# Designing a minibinder against ribosome hibernation promoting factor

Our target was ribosome hibernation promoting factor from Cellvibrionales.

Target sequence: MQINITGHHVEITDAIRDAVNAKMEKIQQQFPDVASIHVIATVEKHEQIAEASTHYLGQDVSAKAKAGDLYQAINEMTSKLTSLMKRQKEKVKSHSHEKPLAVEEIATETEIEIEQD

Starting minibinder: QLLALPMFDAFVLLEKGNPKQKRLLRRFLRLAKRFRKADDDGDNREMRRLVRQIKKVADELAKEGSSKLWREFIRRLRRWIREAEEELAAADQ

Structure prediction before any mutation:
Amino acid sequence: MQINITGHHVEITDAIRDAVNAKMEKIQQQFPDVASIHVIATVEKHEQIAEASTHYLGQDVSAKAKAGDLYQAINEMTSKLTSLMKRQKEKVKSHSHEKPLAVEEIATETEIEIEQD
Amino acid sequence: QLLALPMFDAFVLLEKGNPKQKRLLRRFLRLAKRFRKADDDGDNREMRRLVRQIKKVADELAKEGSSKLWREFIRRLRRWIREAEEELAAADQ
């Protein structure tokens, strides 16, 4: 799996690179079909932003989080990305294996942003 | 404006640190947050006081780890300290 990291107004230090790589590798362990993930870290005076985008099971998936520090933003972004990928995996699995009974599975109350393009 | 304090490095090192390393990293993080508030408030006296305390913690931290990430953290922190001392000294003119 290939991980590309871009910094806006922040140097991508070894600490940032190692932390992002470790979190994205855990995502790849859960979702082995992921070939690449692009991560953007942005530091501004009032907010720190982490965004990741990937192509997974035929869908472009993007997650973004803002926080008071970049470490928390990356953690929250990773959690959102995981949730989005779980939903895509279940969506594709349901269409491939047609379920006889509809079962409503509610795992979390997480707001999820899906980038369409 | 001053370079950002290397708080990210400290959070990463905190995850796998031994108890003494964690205690010092948490002290650094507390001081760094107080410095950001003093900077937002324009409180140069408090900023100078905090830089001295951060410098002392940096010297203690430098003795407690030797990994590549640890050495990079200390280098970045010491660079920040020098620049903060120069900027705050200029503000006294």

All the structures and binding effects here were predicted by computation, and none was measured.

## Round 1: L5V

We began with L5V, in the binder's first helix, and predicted binding became much stronger. Leucine had made no lasting contact, whereas valine grazed target V10 and T13. Binder A4 now rested against target V43, while binder L69 and E72 stopped packing against target D14. Perhaps the smaller side chain let the helix settle differently. This became the parent sequence, the design on which the next mutations were made.

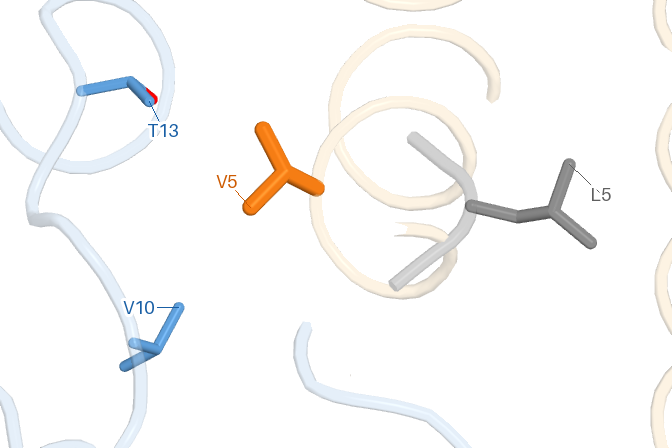
L5V near target V10 and T13, with the old binder laid onto the new pose; old side chains are gray, new ones orange and target residues blue. These views use one predicted model apiece and draw its polar contacts as dashes; some don't hold up in repeat predictions, and the text doesn't count them.

## Round 2: Q1N, F11Y and K33H

Together, Q1N, F11Y and K33H were expected to help. Tyrosine kept phenylalanine's packing against target D69 and Y71, and its hydroxyl allowed a hydrogen bond to D69. H33, in helix 2, also reached that aspartate, which lysine had not. Position 1 stayed free. Better engagement of target D69 was a plausible explanation, and all three mutations were kept.

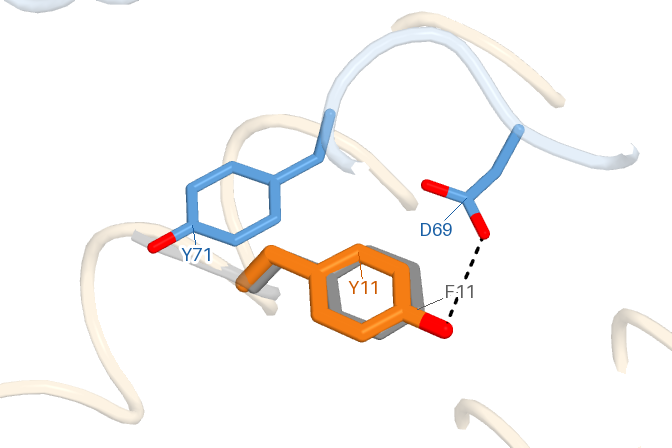
F11Y beside target D69 and Y71.

## Round 3: D9P, D39A and L69Y

With D9P, D39A and L69Y, predicted binding was much weaker. Binder D9 and L69 had brushed target A15, and binder D39 had brushed target K45. The variant could not be placed reliably on the target. Proline may have disrupted helix 1, but its effect was not isolated. We kept the parent sequence.

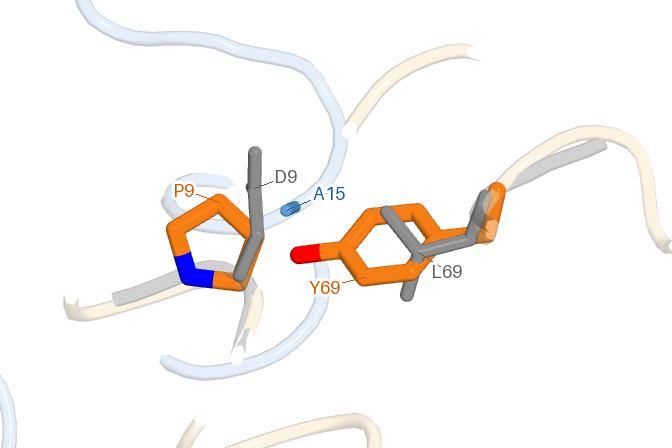
L69Y and D9P near target A15, with the variant laid onto the earlier pose.

## Round 4: L2F, V5L and E15V

The combination of L2F, V5L and E15V was expected to hurt badly. F2 lost leucine's light contact with target H9 and V43, and V15 could not make glutamate's hydrogen bond to target Y71. Although L5 lay against target T13, it reversed the helpful first mutation, which probably contributed. The set was dropped.

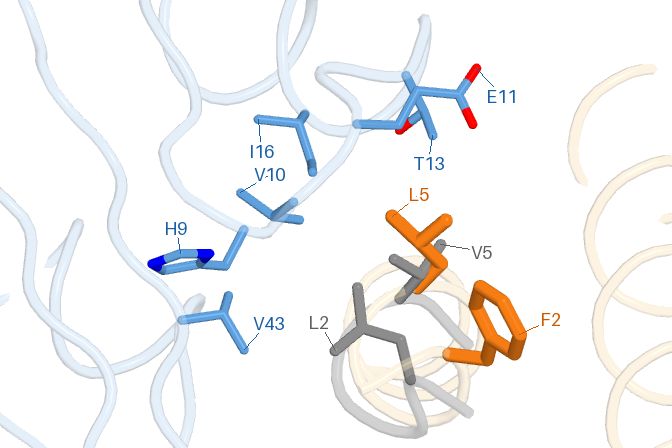
V5L and L2F with target H9, V10, E11, T13, I16 and V43.

## Round 5: V12A, L69M and R76Q

Next came V12A, L69M and R76Q, and predicted binding fell sharply. A12 still met target Y71, and M69 touched target A15 as lightly as leucine had. In helix 4, Q76 kept little of arginine's packing against target T13, and binder H33 left target D69. Thinner packing may explain why these mutations were not retained.

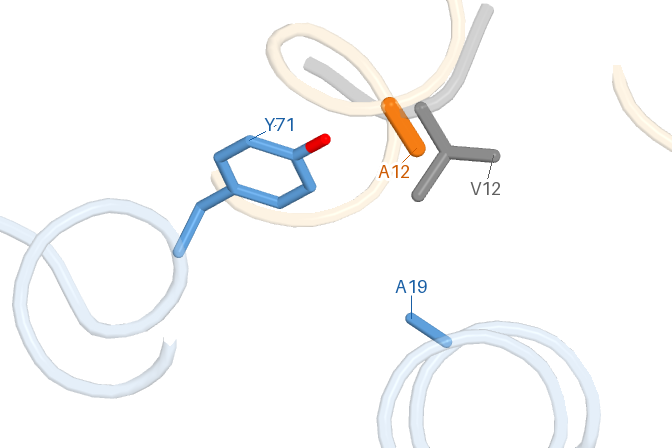
V12A near target A19 and Y71.

## Round 6: V12Y, R36T and D40S

V12Y, R36T and D40S gave weaker predicted binding. The bulky Y12 lay against target A15, D18 and A19 instead of Y71. In helix 2, the shorter threonine and serine gave up hydrogen bonds to the target's G68 backbone and H46, respectively. Binder Y11 also lost its bond to target D69. The new packing apparently did not compensate, and the parent sequence stayed.

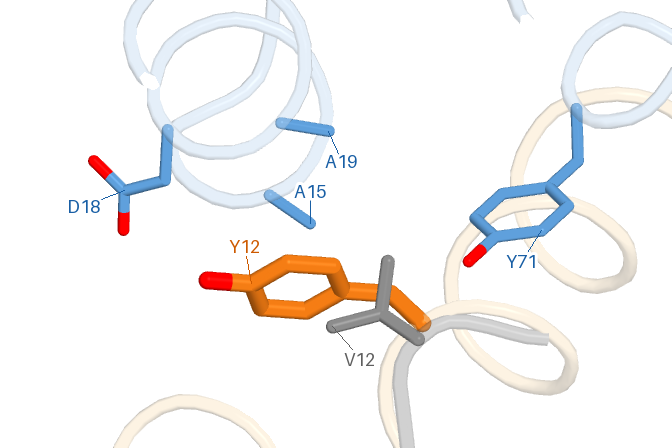
V12Y among target A15, D18, A19 and Y71.

## Round 7: M7Y

On its own, M7Y was expected to hurt a great deal, and we discarded it. Methionine, in helix 1, had only skimmed target D69, yet with tyrosine no dependable binding arrangement emerged. A rigid ring may not have fitted there, though the contacts did not establish a cause.

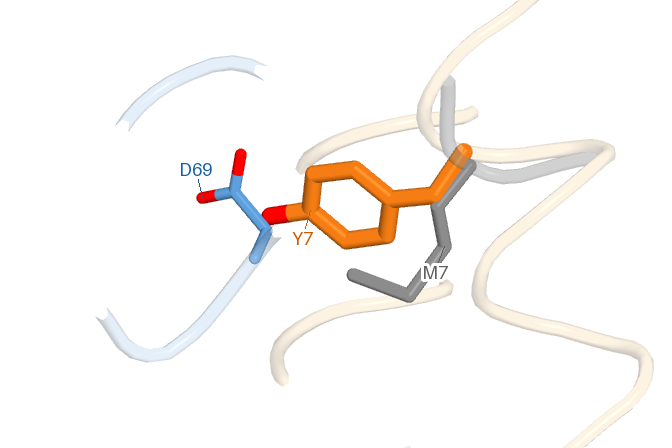
M7Y near target D69.

## Round 8: D9N

Predicted binding was much weaker with D9N. Aspartate had lightly touched target A15, and asparagine did the same while also grazing target T13. Farther away, binder E72 gained hydrogen bonds to the target's D14 and A15 backbone, but binder Y11 lost its bond to target D69, and binder H33 and D40 lost packing. D9, which we retained, may have helped set the binder's orientation.

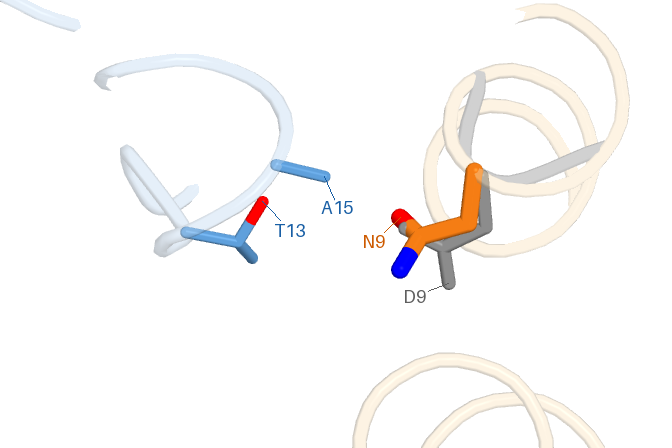
D9N beside target T13 and A15.

## Round 9: E15D, D39E and R76E

We then tried E15D, D39E and R76E, which were expected to hurt considerably. Aspartate kept the charge at position 15 but lost the hydrogen bond to target Y71, presumably for lack of reach. E39 no longer touched target K45, and E76 left target T13. None was carried forward.

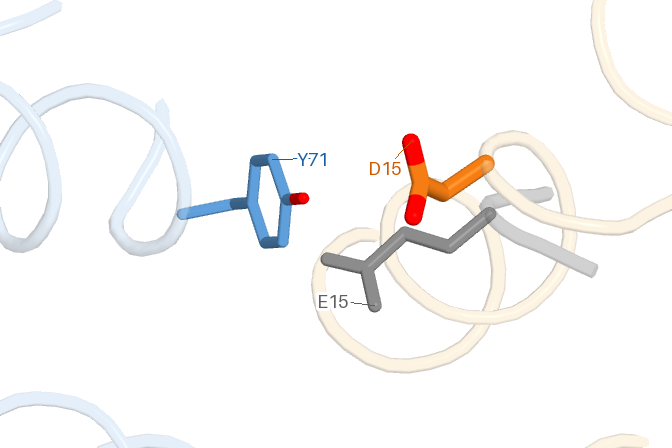
E15D beside target Y71.

## Round 10: D9F, R36H and D40I

D9F, R36H and D40I greatly weakened predicted binding. F9 settled against target T13 and A15, and H36 bonded to the backbone of target K45 instead of G68. I40 kept the packing against target H46 but could not hydrogen-bond to it. Binder R76 even gained a salt bridge to target E11, so the contacts explained the decline poorly. The parent sequence stood.

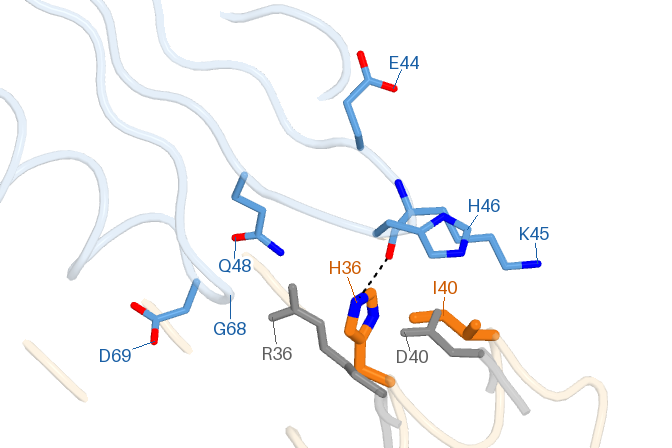
R36H and D40I with target E44, K45, H46, Q48, G68 and D69.

## Round 11: A4Q, D9N and Y11E

For A4Q, D9N and Y11E, predicted binding was again much weaker. Q4 preserved the contact with target V43. Glutamate at position 11 replaced a hydrogen bond to target D69 with a nearby like charge, which probably repelled it. However, D9N had been costly alone, so Y11E could not take all the blame. We dropped the set.

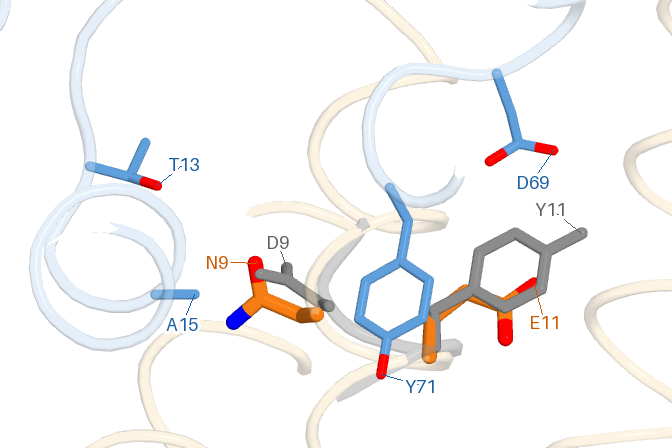
Y11E and D9N with target T13, A15, D69 and Y71.

## Round 12: H33K, R36Q and E72G

H33K, R36Q and E72G were expected to hurt. All three new side chains lacked lasting contact with the target. Removing E72 relieved a like-charge pairing with target D14, but the binder also lost H33's packing against target D69 and R36's bond to the target's G68 backbone. Those losses may have outweighed the relief, and the parent sequence remained.

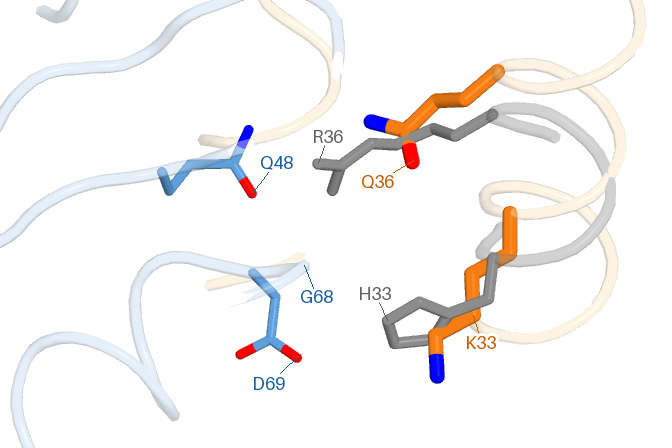
R36Q and H33K near target Q48, G68 and D69.

## Round 13: Y11H

Y11H left predicted binding essentially unchanged. Like tyrosine, histidine hydrogen-bonded to target D69 and lay against both D69 and Y71. Binder H33 gained a bond to D69, while binder V12 slipped off Y71. Either ring able to donate a hydrogen bond seemed to serve, and we kept tyrosine.

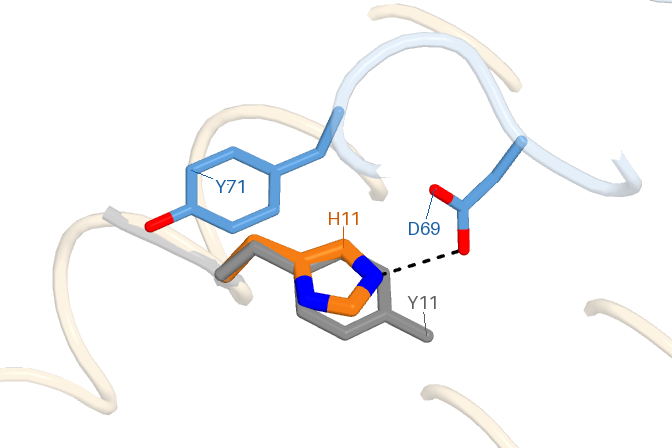
Y11H beside target D69 and Y71.

## Round 14: D39P

With D39P, in helix 2, predicted binding grew stronger. Aspartate had just brushed target K45, and proline made no lasting contact. Nearby, binder R36 gained hydrogen bonds involving target K45 and H46, and binder D40 shifted its packing from H46 to K45. Proline may have acted indirectly, by reshaping this stretch of helix. It entered the parent sequence.

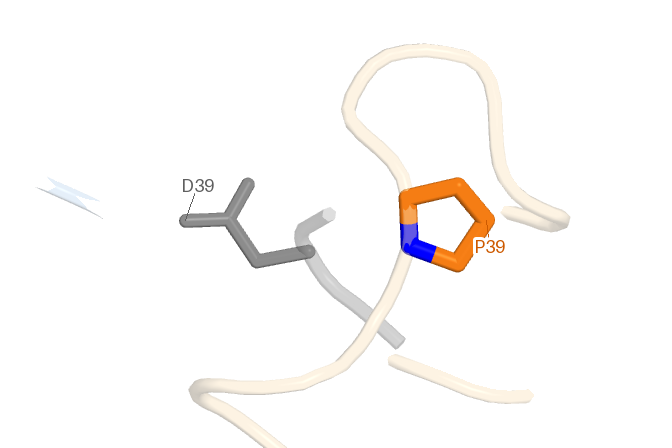
D39P, with the old binder laid onto the new pose and no target residue close enough to draw.

## Round 15: F8S, Y11K and R76Q

F8S, Y11K and R76Q were expected to hurt severely, and were rejected. In helix 1, F8 had nestled among target A15, I16, A19, L70, Y71 and I74. Small, polar serine seemed a poor match for that hydrophobic patch. The variant had no trustworthy placement, though changing Y11 and R76 also put their contacts with target D69, Y71 and T13 at risk.

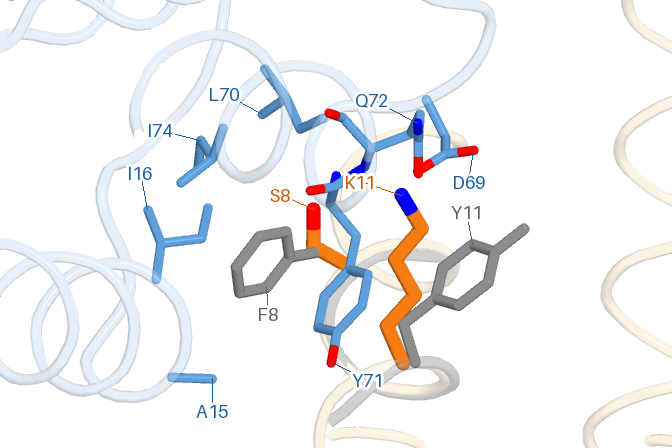
F8S and Y11K with target A15, I16, D69, L70, Y71, Q72 and I74, the variant laid onto the earlier pose.

## Round 16: N1S, D9V and R36W

Predicted binding weakened with N1S, D9V and R36W. Position 1 remained free, and V9 grazed target A15 as aspartate had. Tryptophan lay against target V43, K45 and Q48 but lost arginine's hydrogen bonds, including those to the target's K45 and G68 backbone. Either that trade or the removal of D9 could have been responsible. We kept the parent sequence.

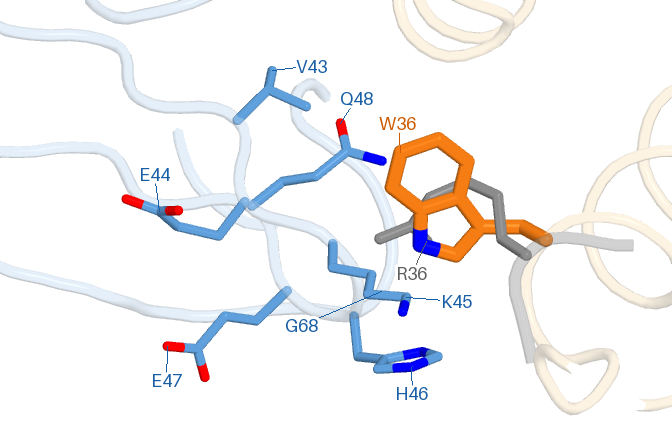
R36W with target V43 through Q48, and G68.

## Round 17: P39D, D40Y and W80R

P39D, D40Y and W80R strengthened predicted binding. The restored D39 took over the salt bridge to target K45 from D40, while Y40 lay against target H46. Position 80, in helix 4, touched the target neither before nor after. Binder N1 made a backbone hydrogen bond with target E44, and binder R36 now bonded to the target's H46 backbone. An acid for K45 and a ring for H46 may have suited this loop. All three mutations were kept.

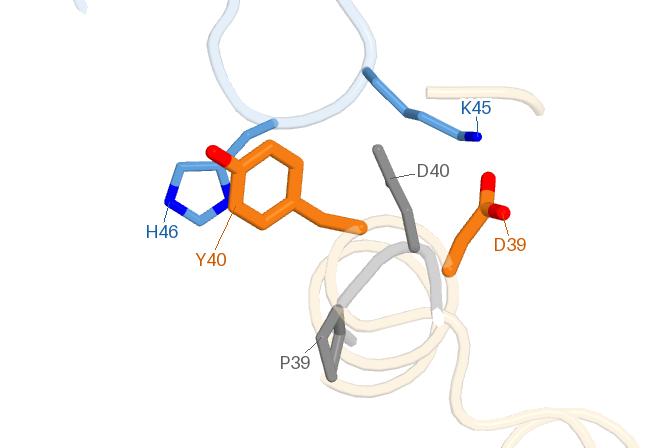
D40Y and P39D beside target K45 and H46, with the old binder laid onto the new pose.

## Round 18: D9E, Y11L and R36E

The set D9E, Y11L and R36E was expected to hurt substantially. E9 gained a hydrogen bond to target T13, but L11 kept only the packing against target Y71 and lost D69. E36 lost arginine's contacts with target H46 and G68, plausibly because a carboxylate cannot donate hydrogen bonds to backbone carbonyls. The set was discarded.

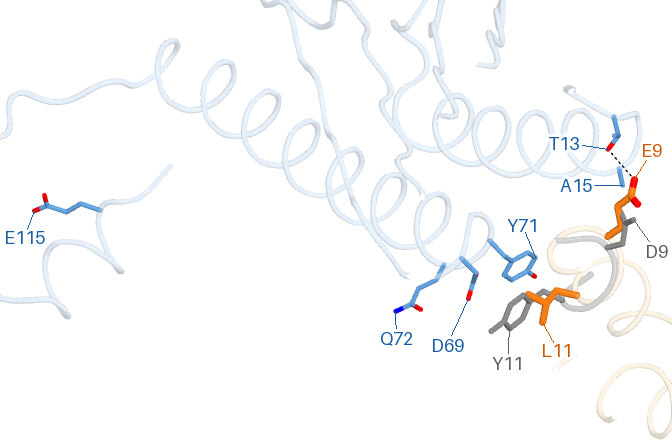
Y11L and D9E with target T13, A15, D69, Y71, Q72 and E115.

## Round 19: L29Y, R30Y and D39Q

L29Y, R30Y and D39Q made predicted binding much weaker. In helix 2, position 30 stayed clear of the target, while Y29 newly reached and hydrogen-bonded to target D69. Binder Y11 lost its hold on that residue, suggesting competition between the tyrosines. Neutral Q39 also gave up the salt bridge to target K45. These mutations were not kept.

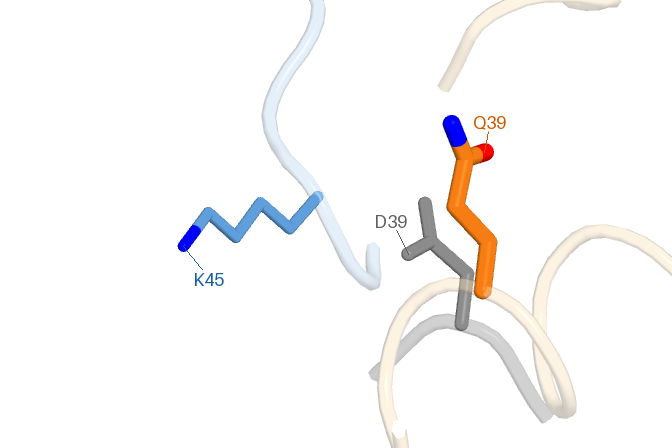
D39Q near target K45.

## What this target wants from a binder

The best design came from round 17, with much stronger predicted binding than the start. It carried Q1N, L5V, F11Y, K33H, D40Y and W80R.

Final minibinder: NLLAVPMFDAYVLLEKGNPKQKRLLRRFLRLAHRFRKADYDGDNREMRRLVRQIKKVADELAKEGSSKLWREFIRRLRRRIREAEEELAAADQ

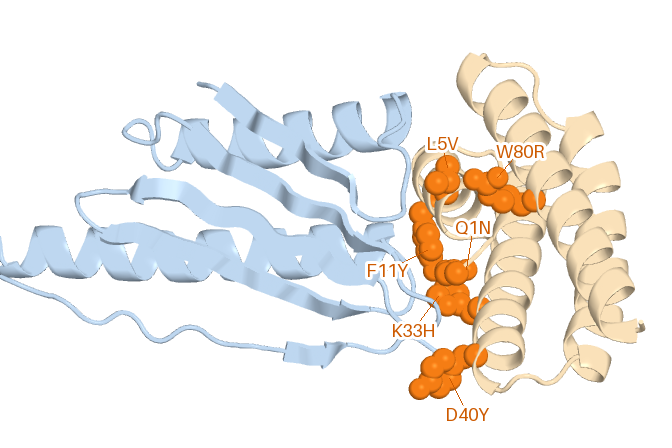
The final complex, with the target pale blue, the binder pale orange and side chains that differ from the start as orange spheres.

On helix 1, the predictions favored a large hydrophobic side chain, F8, in the patch around target I16, L70, Y71 and I74. They favored tyrosine or histidine at position 11 to bond with target D69, with V12 and the long, acidic E15 attending to target Y71. Valine was preferred over leucine at position 5.

On helix 2, they favored H33 beside target D69, R36 donating hydrogen bonds to the target's H46 and G68 backbone, and D39 with Y40 facing target K45 and H46. On helix 4, R76 supplied packing against target T13. Many of these preferences came from combined mutations, so individual contributions remained uncertain.

The clearest things to avoid were tyrosine at position 7 and asparagine at position 9. Indeed, every variant that replaced D9 or R36 had weaker predicted binding. The predictions also argued, less directly, against an acid at position 11 or a tyrosine at position 29 crowding target D69.